# Designing a helical minibinder against an ESAT-6-like protein

A long, shallow helical surface poses a chemical problem: a binder must cover a strip of apolar side chains while also accommodating the charges along its edges. The target here was an ESAT-6-like protein from Actinomadura, and the binder was an 86-residue protein with three helices.

Target sequence: MTDRSTHSRDGMRRGADAIEEAENKLRKTRSRLASEQQALAATWKGDGATAFVNVFQRFDQQFVKVLTDLNTIQQKLGDARVTYAANEAETVARVNALKGLIND

Starting binder: MSRRRRRFVRALSEFKSEAEDAIEVLKAVADEFGDDDDDDDDEEIPPEAESVIDRLERLIEFLSFLSRIMRHDSDDELERLRALLA

This is the structural model for those sequences.
Amino acid sequence: MTDRSTHSRDGMRRGADAIEEAENKLRKTRSRLASEQQALAATWKGDGATAFVNVFQRFDQQFVKVLTDLNTIQQKLGDARVTYAANEAETVARVNALKGLIND
Amino acid sequence: MSRRRRRFVRALSEFKSEAEDAIEVLKAVADEFGDDDDDDDDEEIPPEAESVIDRLERLIEFLSFLSRIMRHDSDDELERLRALLA
């Protein structure tokens, strides 16, 4: 148990939480923007409406990649915290296994 | 008519603001795990963070372009969108 390990895990937790919040806000804005795009596109006719829908679909595809990558970053920060805890547990398990071999 | 356009432009502005905030969050996380640590630590921010920032910046530039097109008070904006896609 060390202060440095605790500070590192707190930093990873803060980072993961901040990214989760940003992801949640972006998901809300994505939903709002999609709704407004659909409402606006419904008032148009002809080739302009088709172009608008196509442009927005390309944007939304790229935005989904952003959301996926944000989730990946959040998970990797969370996994680093779990890896710290698992390494401590694995160390205890390895010591116990060695004790068993010695007694037998 | 122009009301729906104004609502869409407002939604674009809100999205840009949240995207800029997300970039600041990513940069702050990167800075927290940044220069004073050795490169060997597993605690470094995932490399995807730089790719996400780049993609967000490109999306913000696109939304700014789209917002300028939509703010022109004429039907010519639809032709500009068509030309962009052609």
């Amino acid at each position: 148990m060390t202060d440095r390990s605790t500070h590192s895990r707190d930093g990873m937790r803060r980072g993961a939480d901040a990214i989760e919040e940003a992801e949640n806000k972006l998901r809300k804005t994505r939903s709002r923007l999609a709704s407004e795009q659909q409402a606006l596109a419904a008032t148009w006719k002809g080739d302009g409406a088709t172009a608008f829908v196509n442009v927005f679909q390309r944007f939304d595809q790229q935005f989904v990649k952003v959301l996926t990558d944000l989730n990946t970053i959040q998970q990797k920060l969370g996994d680093a915290r779990v890896t710290y805890a698992a390494n401590e547990a694995e160390t205890v398990a390895r010591v116990n296994a060695l004790k068993g071999l010695i007694n037998d | 008519m122009s009301r729906r356009r104004r609502r869409f432009v407002r939604a674009l502005s809100e999205f840009k603001s949240e995207a800029e905030d997300a970039i600041e969050v990513l940069k702050a996380v990167a800075d927290e795990f940044g220069d004073d640590d050795d490169d060997d630590d597993d605690e470094e921010i995932p490399p995807e963070a730089e790719s996400v920032i780049d993609r967000l910046e490109r999306l913000i530039e696109f939304l700014s372009f789209l917002s300028r097109i939509m703010r022109h008070d004429s039907d010519d904006e639809l032709e500009r969108l068509r030309a962009l896609l052609a």

None of these binders was made or assayed, so every structure and binding effect is a prediction.

At the start, the binder's Phe8 and Phe15 on helix 1, with Leu59 and Phe62 on helix 2, covered an apolar strip that included the target's Leu33, Phe52, Phe59 and Phe63. Helix 3 lay near the target's Ala51 and Val55. Each variant carried three binder substitutions and was compared with the incumbent, the best design so far.

## Along helices 1 and 2

Arg5Asn + Glu14Asp + Ala22Lys loosened the binder's predicted hold on the target. The long Lys22 reached the target's Ala22, Lys25 and Leu26, which alanine had at most grazed. Asp14 kept the salt bridge to the target's Arg32, and Asn5 remained peripheral. The binder's Val25 and Val29 both lost the target's Ile19, so the lysine may have propped the helices apart.

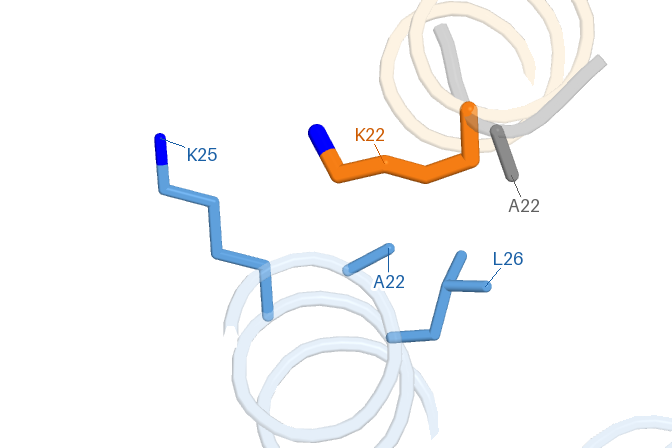
Ala22Lys beside the target's Ala22, Lys25 and Leu26, with the old side chain gray, the new one orange and target residues blue. Here and below, any dashes link polar atoms that lie close in one sampled model; a bond that most other predictions lack is treated as absent in the text.

Arg4Gly + Glu14Arg + Leu56Tyr probably left the binder binding less tightly, according to the prediction. Gly4 gave up most of arginine's contact with the target's Ala39, Leu40 and Thr43, and Arg14 faced the target's Arg32 with a like charge. Tyr56 extended from the target's Val66 to Leu26 and Phe63, but the added contact brought no net benefit.

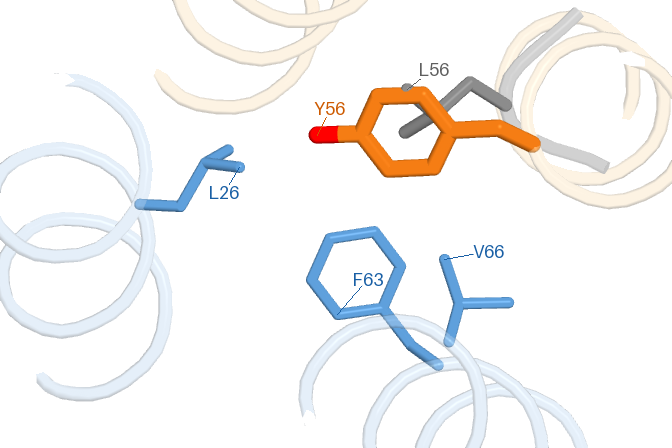
Leu56Tyr with the target's Leu26, Phe63 and Val66.

With Arg7Glu + Ala19Ser + Val29Asp, predicted affinity fell. Glu7 traded a salt bridge with the target's Glu36 for one with Arg32, while remaining near the now repulsive Glu36. Ser19 made only glancing contacts. Asp29 put a carboxylate against the target's Gly15, Ile19 and Leu77, where shedding its water was probably costly.

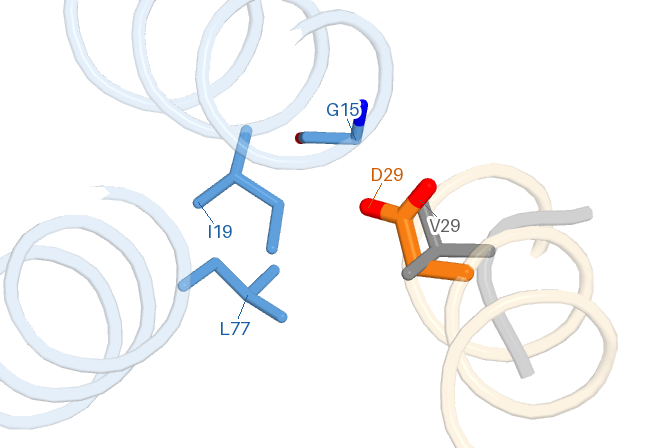
Val29Asp with the target's Gly15, Ile19 and Leu77.

## The apolar strip

What Arg7Val + Phe15Trp + Glu43Arg did to predicted binding was essentially nothing. Trp15 met the same target residues as phenylalanine had: Thr29, Leu33, Phe59 and Phe63. Val7 lost the salt bridge to the target's Glu36, and Arg43 lost a hydrogen bond to its Tyr84, suggesting that neither link was essential.

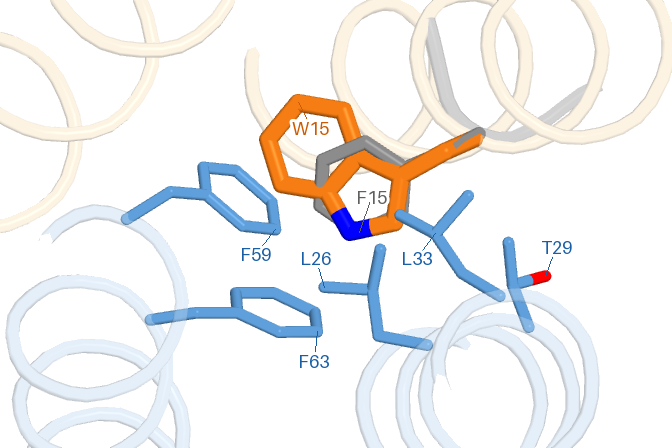
Phe15Trp among the target's Leu26, Thr29, Leu33, Phe59 and Phe63.

Modelled engagement of the target by Val29Leu + Phe33Ile + Val52Ile persisted about unchanged. Leu29 moved from the target's Gly15 and Ile19 to Leu77 and Ile102, while Ile33 left Gly11, Met12 and Leu77 for Leu98. Ile52 added the target's Ile73. Apolar contacts were largely exchanged for others, and the starting design remained the incumbent.

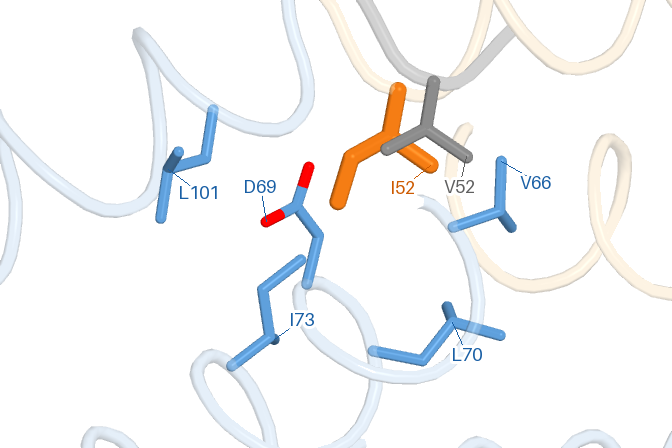
Val52Ile near the target's Val66, Asp69, Leu70, Ile73 and Leu101.

Phe15Leu + Glu77Lys + Glu79Leu was a predicted gain for binding and became the incumbent. Leu15 kept the target's Thr29, Phe59 and Phe63 and exchanged Leu33 for Leu26. The binder's Glu18 gained a hydrogen bond to the target's Thr29, perhaps because the smaller leucine let helix 1 settle differently. Positions 77 and 79 made no lasting target contact, although their altered charge or an effect on folding could have contributed.

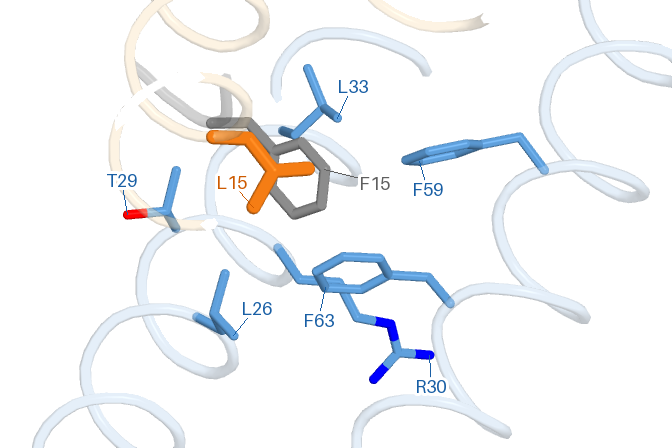
Phe15Leu among the target's Leu26, Thr29, Arg30, Leu33, Phe59 and Phe63.

## The charged edges and the positions beside them

Leu12Glu + Glu14Lys + Glu32Asp made the predicted hold neither appreciably tighter nor looser. Glu12 only brushed the target's Leu33, on which leucine had rested, and Lys14 lay against the target's Thr29. The salt bridges to the target's Arg32 and Arg14 both disappeared. Ion pairs at an edge compete with water, which may explain why they were worth so little.

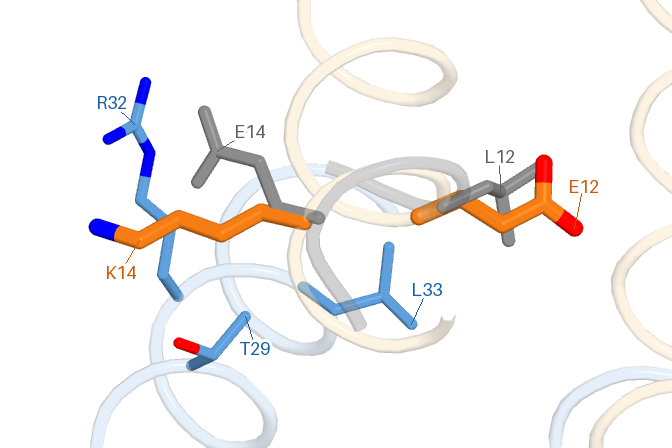
Glu14Lys and Leu12Glu near the target's Thr29, Arg32 and Leu33.

Leu12Phe + Glu32Leu + Val52Ile was expected to leave the binder binding far less tightly. Phe12 reached beyond the target's Leu33 to Phe52, Leu32 traded the bridge to the target's Arg14 for contact with Gly11, and Ile52 kept valine's partners. Since Ile52 and loss of that bridge had each been tolerated before, crowding by Phe12 was a plausible cause, though unproven.

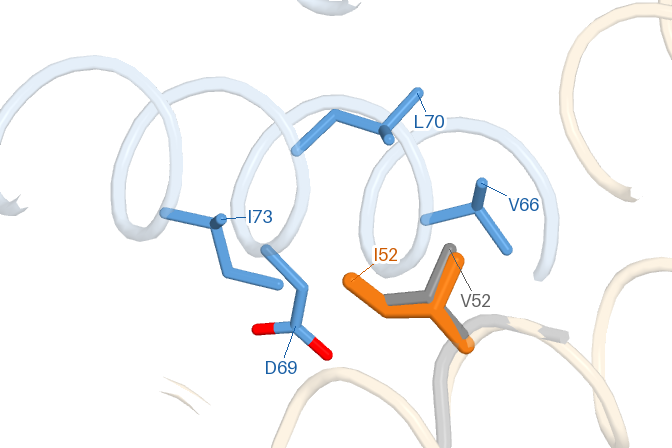
Val52Ile with the target's Val66, Asp69, Leu70 and Ile73.

With Arg4Ala + Glu18Asp + Val52Ile, predicted affinity stayed roughly where it was. Ala4 retained only the target's Leu40, while Asp18 preserved the hydrogen bond to its Thr29. Ile52 added the target's Val66 and Ile102, but the binder's Glu48 lost its bridge to the target's Lys76. Small gains and losses may have cancelled.

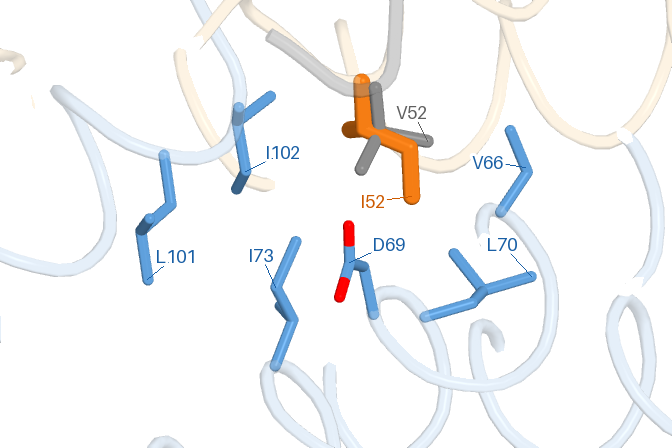
Val52Ile, with the old binder laid onto the new pose, near the target's Val66, Asp69, Leu70, Ile73 and Ile102.

The effect of Glu18Asp + Ala19Arg + Phe33Arg was to reduce predicted binding. Asp18 behaved as in the preceding variant, directing suspicion to the arginines. Arg19 merely grazed the target's Leu26, and Arg33 kept the target's Leu77 but lost Met12. A charged group probably suited that apolar patch poorly. The binder's Leu59 also lost the target's Phe63 and Val66.

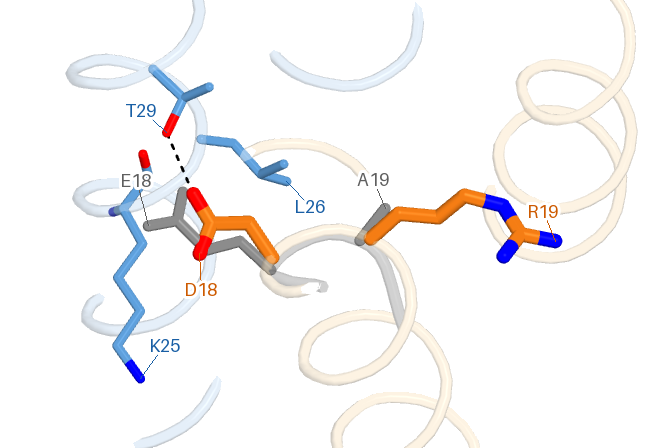
Glu18Asp and Ala19Arg near the target's Lys25, Leu26 and Thr29.

Predicted engagement by Ala11Glu + Glu18Gln + Arg55Lys held steady. Glu11 added a salt bridge to the target's Arg32, Gln18 retained the hydrogen bond to its Thr29, and Lys55 retained the bridge to its Asp69. Position 18 could evidently make its hydrogen bond without a charge.

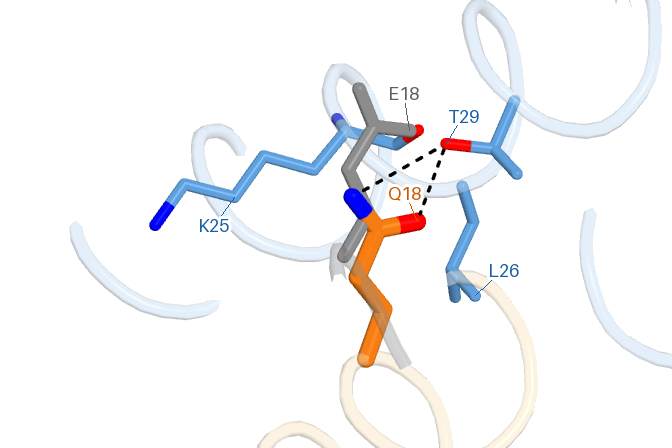
Glu18Gln with the target's Lys25, Leu26 and Thr29.

Arg4Ala + Arg55Lys + Ala83Glu was about binding-neutral in the model. Ala4 again gave up the target's Ala39 and Thr43, and Glu83 had no stable target partner. Like arginine, Lys55 laid its aliphatic stem on the target's Val66 and paired its charge with Asp69.

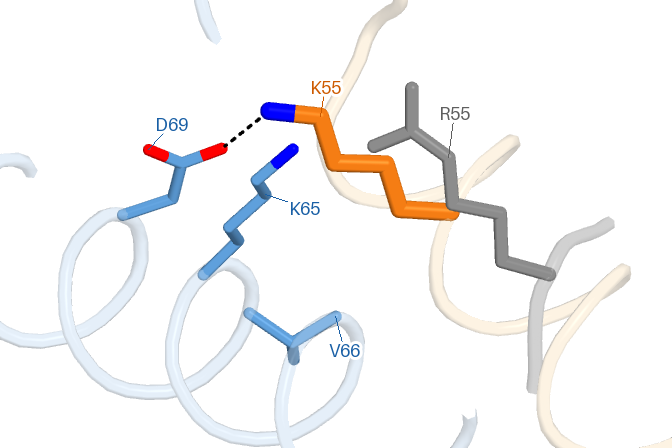
Arg55Lys with the target's Lys65, Val66 and Asp69.

## Across the three-helix face

Phe8Gln + Glu14Ile + Leu59Asn left the predicted hold about as tight as before, although the binder shifted its pose. Gln8 lost the target's Phe52 and Phe56 but hydrogen-bonded to its Gln37 and the backbone of Leu33. Ile14 exchanged the bridge to the target's Arg32 for contact with Thr29, and Asn59 kept only the target's Phe59 and Phe63. The new hydrogen bonds may have offset the lost apolar contact.

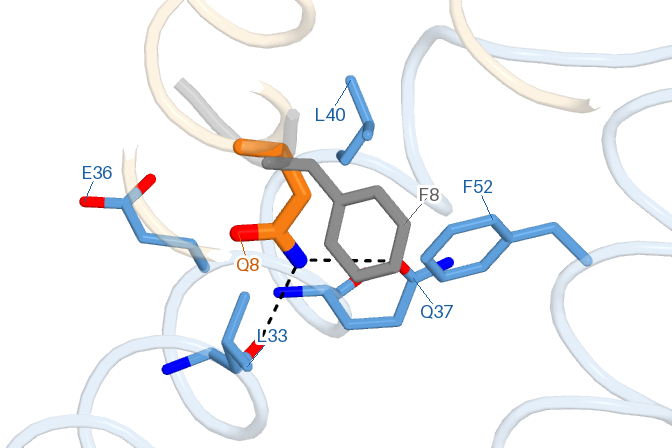
Phe8Gln, with the old binder laid onto the new pose, among the target's Leu33, Glu36, Gln37, Leu40 and Phe52.

Ala11Asp + Leu12Phe + Glu18Ser probably left the binder binding far less tightly, and no reliable complex was predicted. The incumbent's Ala11 and Leu12 had rested on the target's Leu33, and its Glu18 had bonded to the target's Thr29. New contacts could not be read, but Phe12 had now accompanied a second large loss.

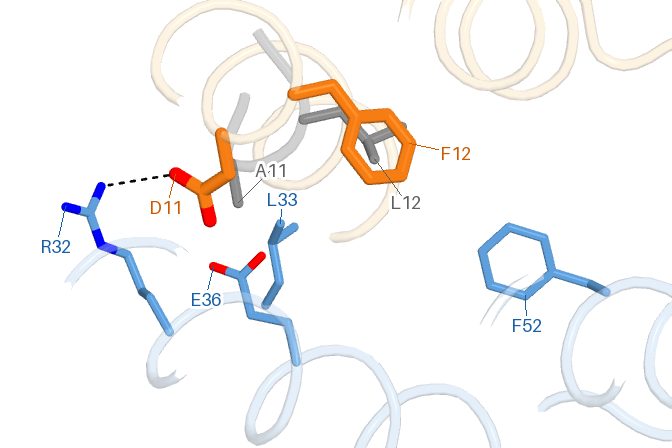
Ala11Asp and Leu12Phe with the target's Arg32, Leu33, Glu36 and Phe52.

With Arg4Ala + Val29Glu + Leu56Gln, predicted affinity fell sharply. Ala4 had been tolerated twice, which pointed to the other substitutions. Glu29 lost the target's Ile19 and, like Asp29 earlier, brought charge to an apolar patch. Gln56 still touched the target's Val66, but with a polar amide that was probably expensive to bury.

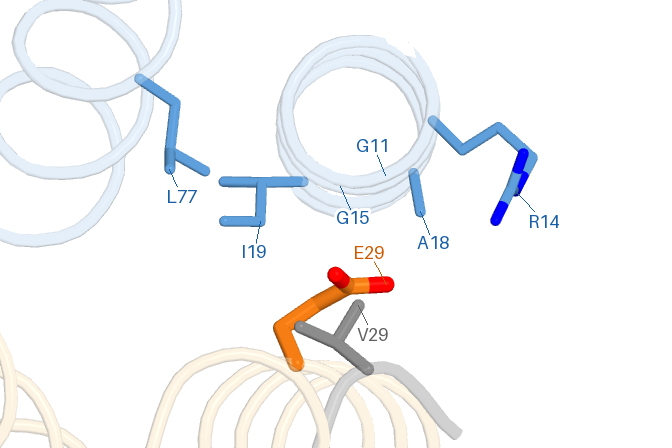
Val29Glu near the target's Gly11, Arg14, Gly15, Ala18, Ile19 and Leu77.

Ala11Tyr + Asp36Glu + Glu48Gln did essentially nothing to computed binding. Tyr11 spread from the target's Leu33 to Arg32 and Glu36, while the binder's own Glu36 hardly met the target. Gln48 replaced the salt bridge to the target's Lys76 with a hydrogen bond. The bridges from the binder's Glu14 and Arg55 also vanished, again suggesting a forgiving edge.

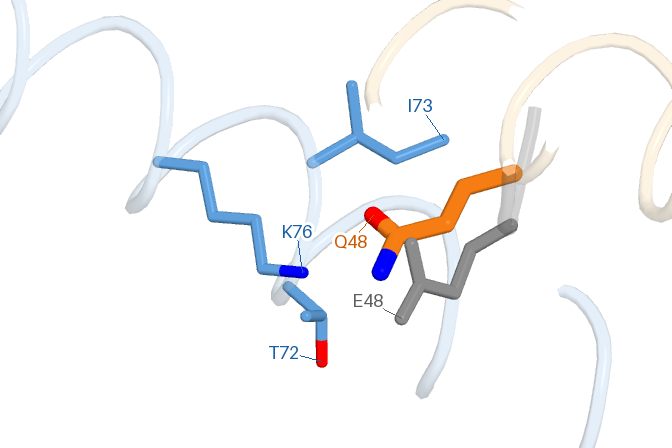
Glu48Gln with the target's Thr72, Ile73 and Lys76.

Predicted engagement by Leu15Val + Ala19Pro + Leu59Arg waned greatly, leaving no trustworthy pose. Both leucines had covered the target's Phe59 and Phe63. Valine is shorter and less suited to helices, proline disrupts helical hydrogen bonding, and arginine would bring charge into the aromatic centre. Any of these could have been responsible.

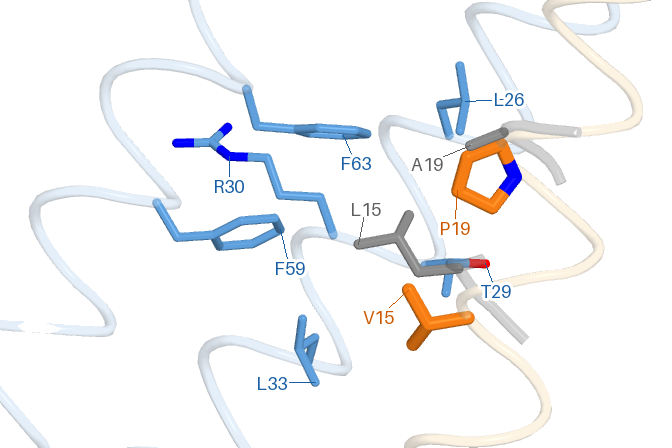
Leu15Val and Ala19Pro, with the variant laid onto the earlier design's pose, near the target's Leu26, Thr29, Leu33, Phe59 and Phe63.

Leu12Ala + His72Asn + Arg82Leu was a gain for predicted binding and became the incumbent. Leu82 gave up arginine's salt bridge to the target's Asp47 and settled on its Ala51, Phe52 and Val55, an apolar patch suited to leucine. Ala12 only brushed the target's Leu33, and Asn72 made no lasting target contact. Burial of Leu82 and reduced bulk at position 12 were both plausible contributors, but neither was isolated.

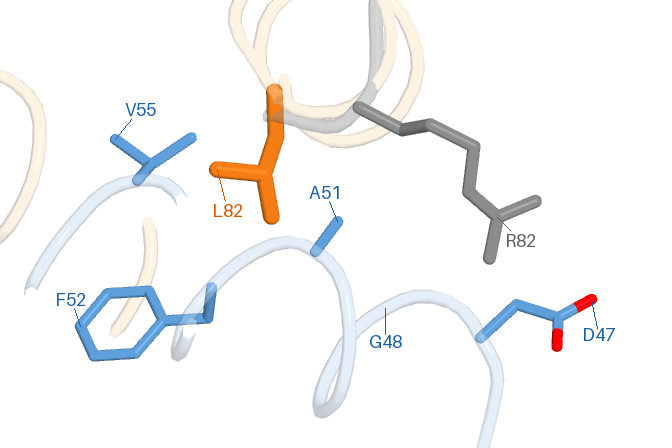
Arg82Leu with the target's Asp47, Gly48, Ala51, Phe52 and Val55.

## The whole interface

This last incumbent was the best design overall, with a confidently predicted interface. It carried Phe15Leu + Glu77Lys + Glu79Leu together with Leu12Ala + His72Asn + Arg82Leu.

Final binder: MSRRRRRFVRAASELKSEAEDAIEVLKAVADEFGDDDDDDDDEEIPPEAESVIDRLERLIEFLSFLSRIMRNDSDDKLLRLLALLA

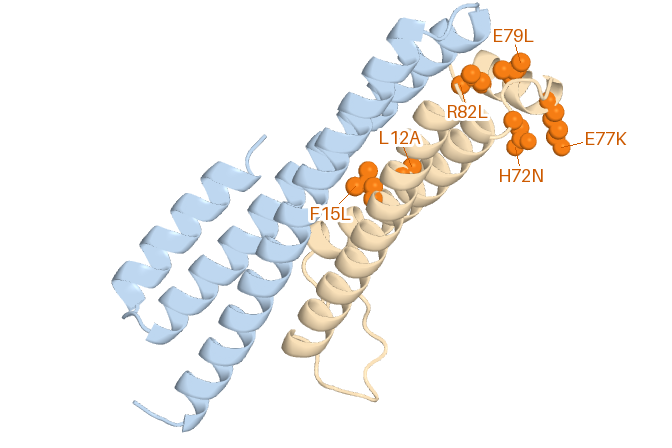
The final complex, with the target pale blue, the binder pale orange and side chains that differ from the start as orange spheres.

The predictions favored continuous apolar cover of the target's strip. The binder's Leu15, Leu59, Phe62 and Leu63 covered the region around the target's Phe59 and Phe63. Its Phe8, Leu66, Ile69, Met70 and Leu82 surrounded the target's Phe52. At the other end, its Val25, Leu26, Val29 and Phe33 covered the target's Ile19 and Leu77, with Val52 and Leu56 alongside. Moderate aliphatic side chains suited binder positions 15, 29, 56 and 82, and alanine suited 12, 19 and 22. Neutral amides at 8 and 59 were tolerated together, in a shifted pose.

At the edges, the predictions accepted glutamate, aspartate or glutamine at binder position 18 to bond with the target's Thr29, and arginine or lysine at 55 opposite its Asp69. Individual salt bridges appeared expendable. With the caution that substitutions always came in groups, the predictions argued against phenylalanine at binder position 12, charge at 29, 33 or 59, tyrosine or glutamine at 56, lysine at 22, and replacing Ala19, especially with proline.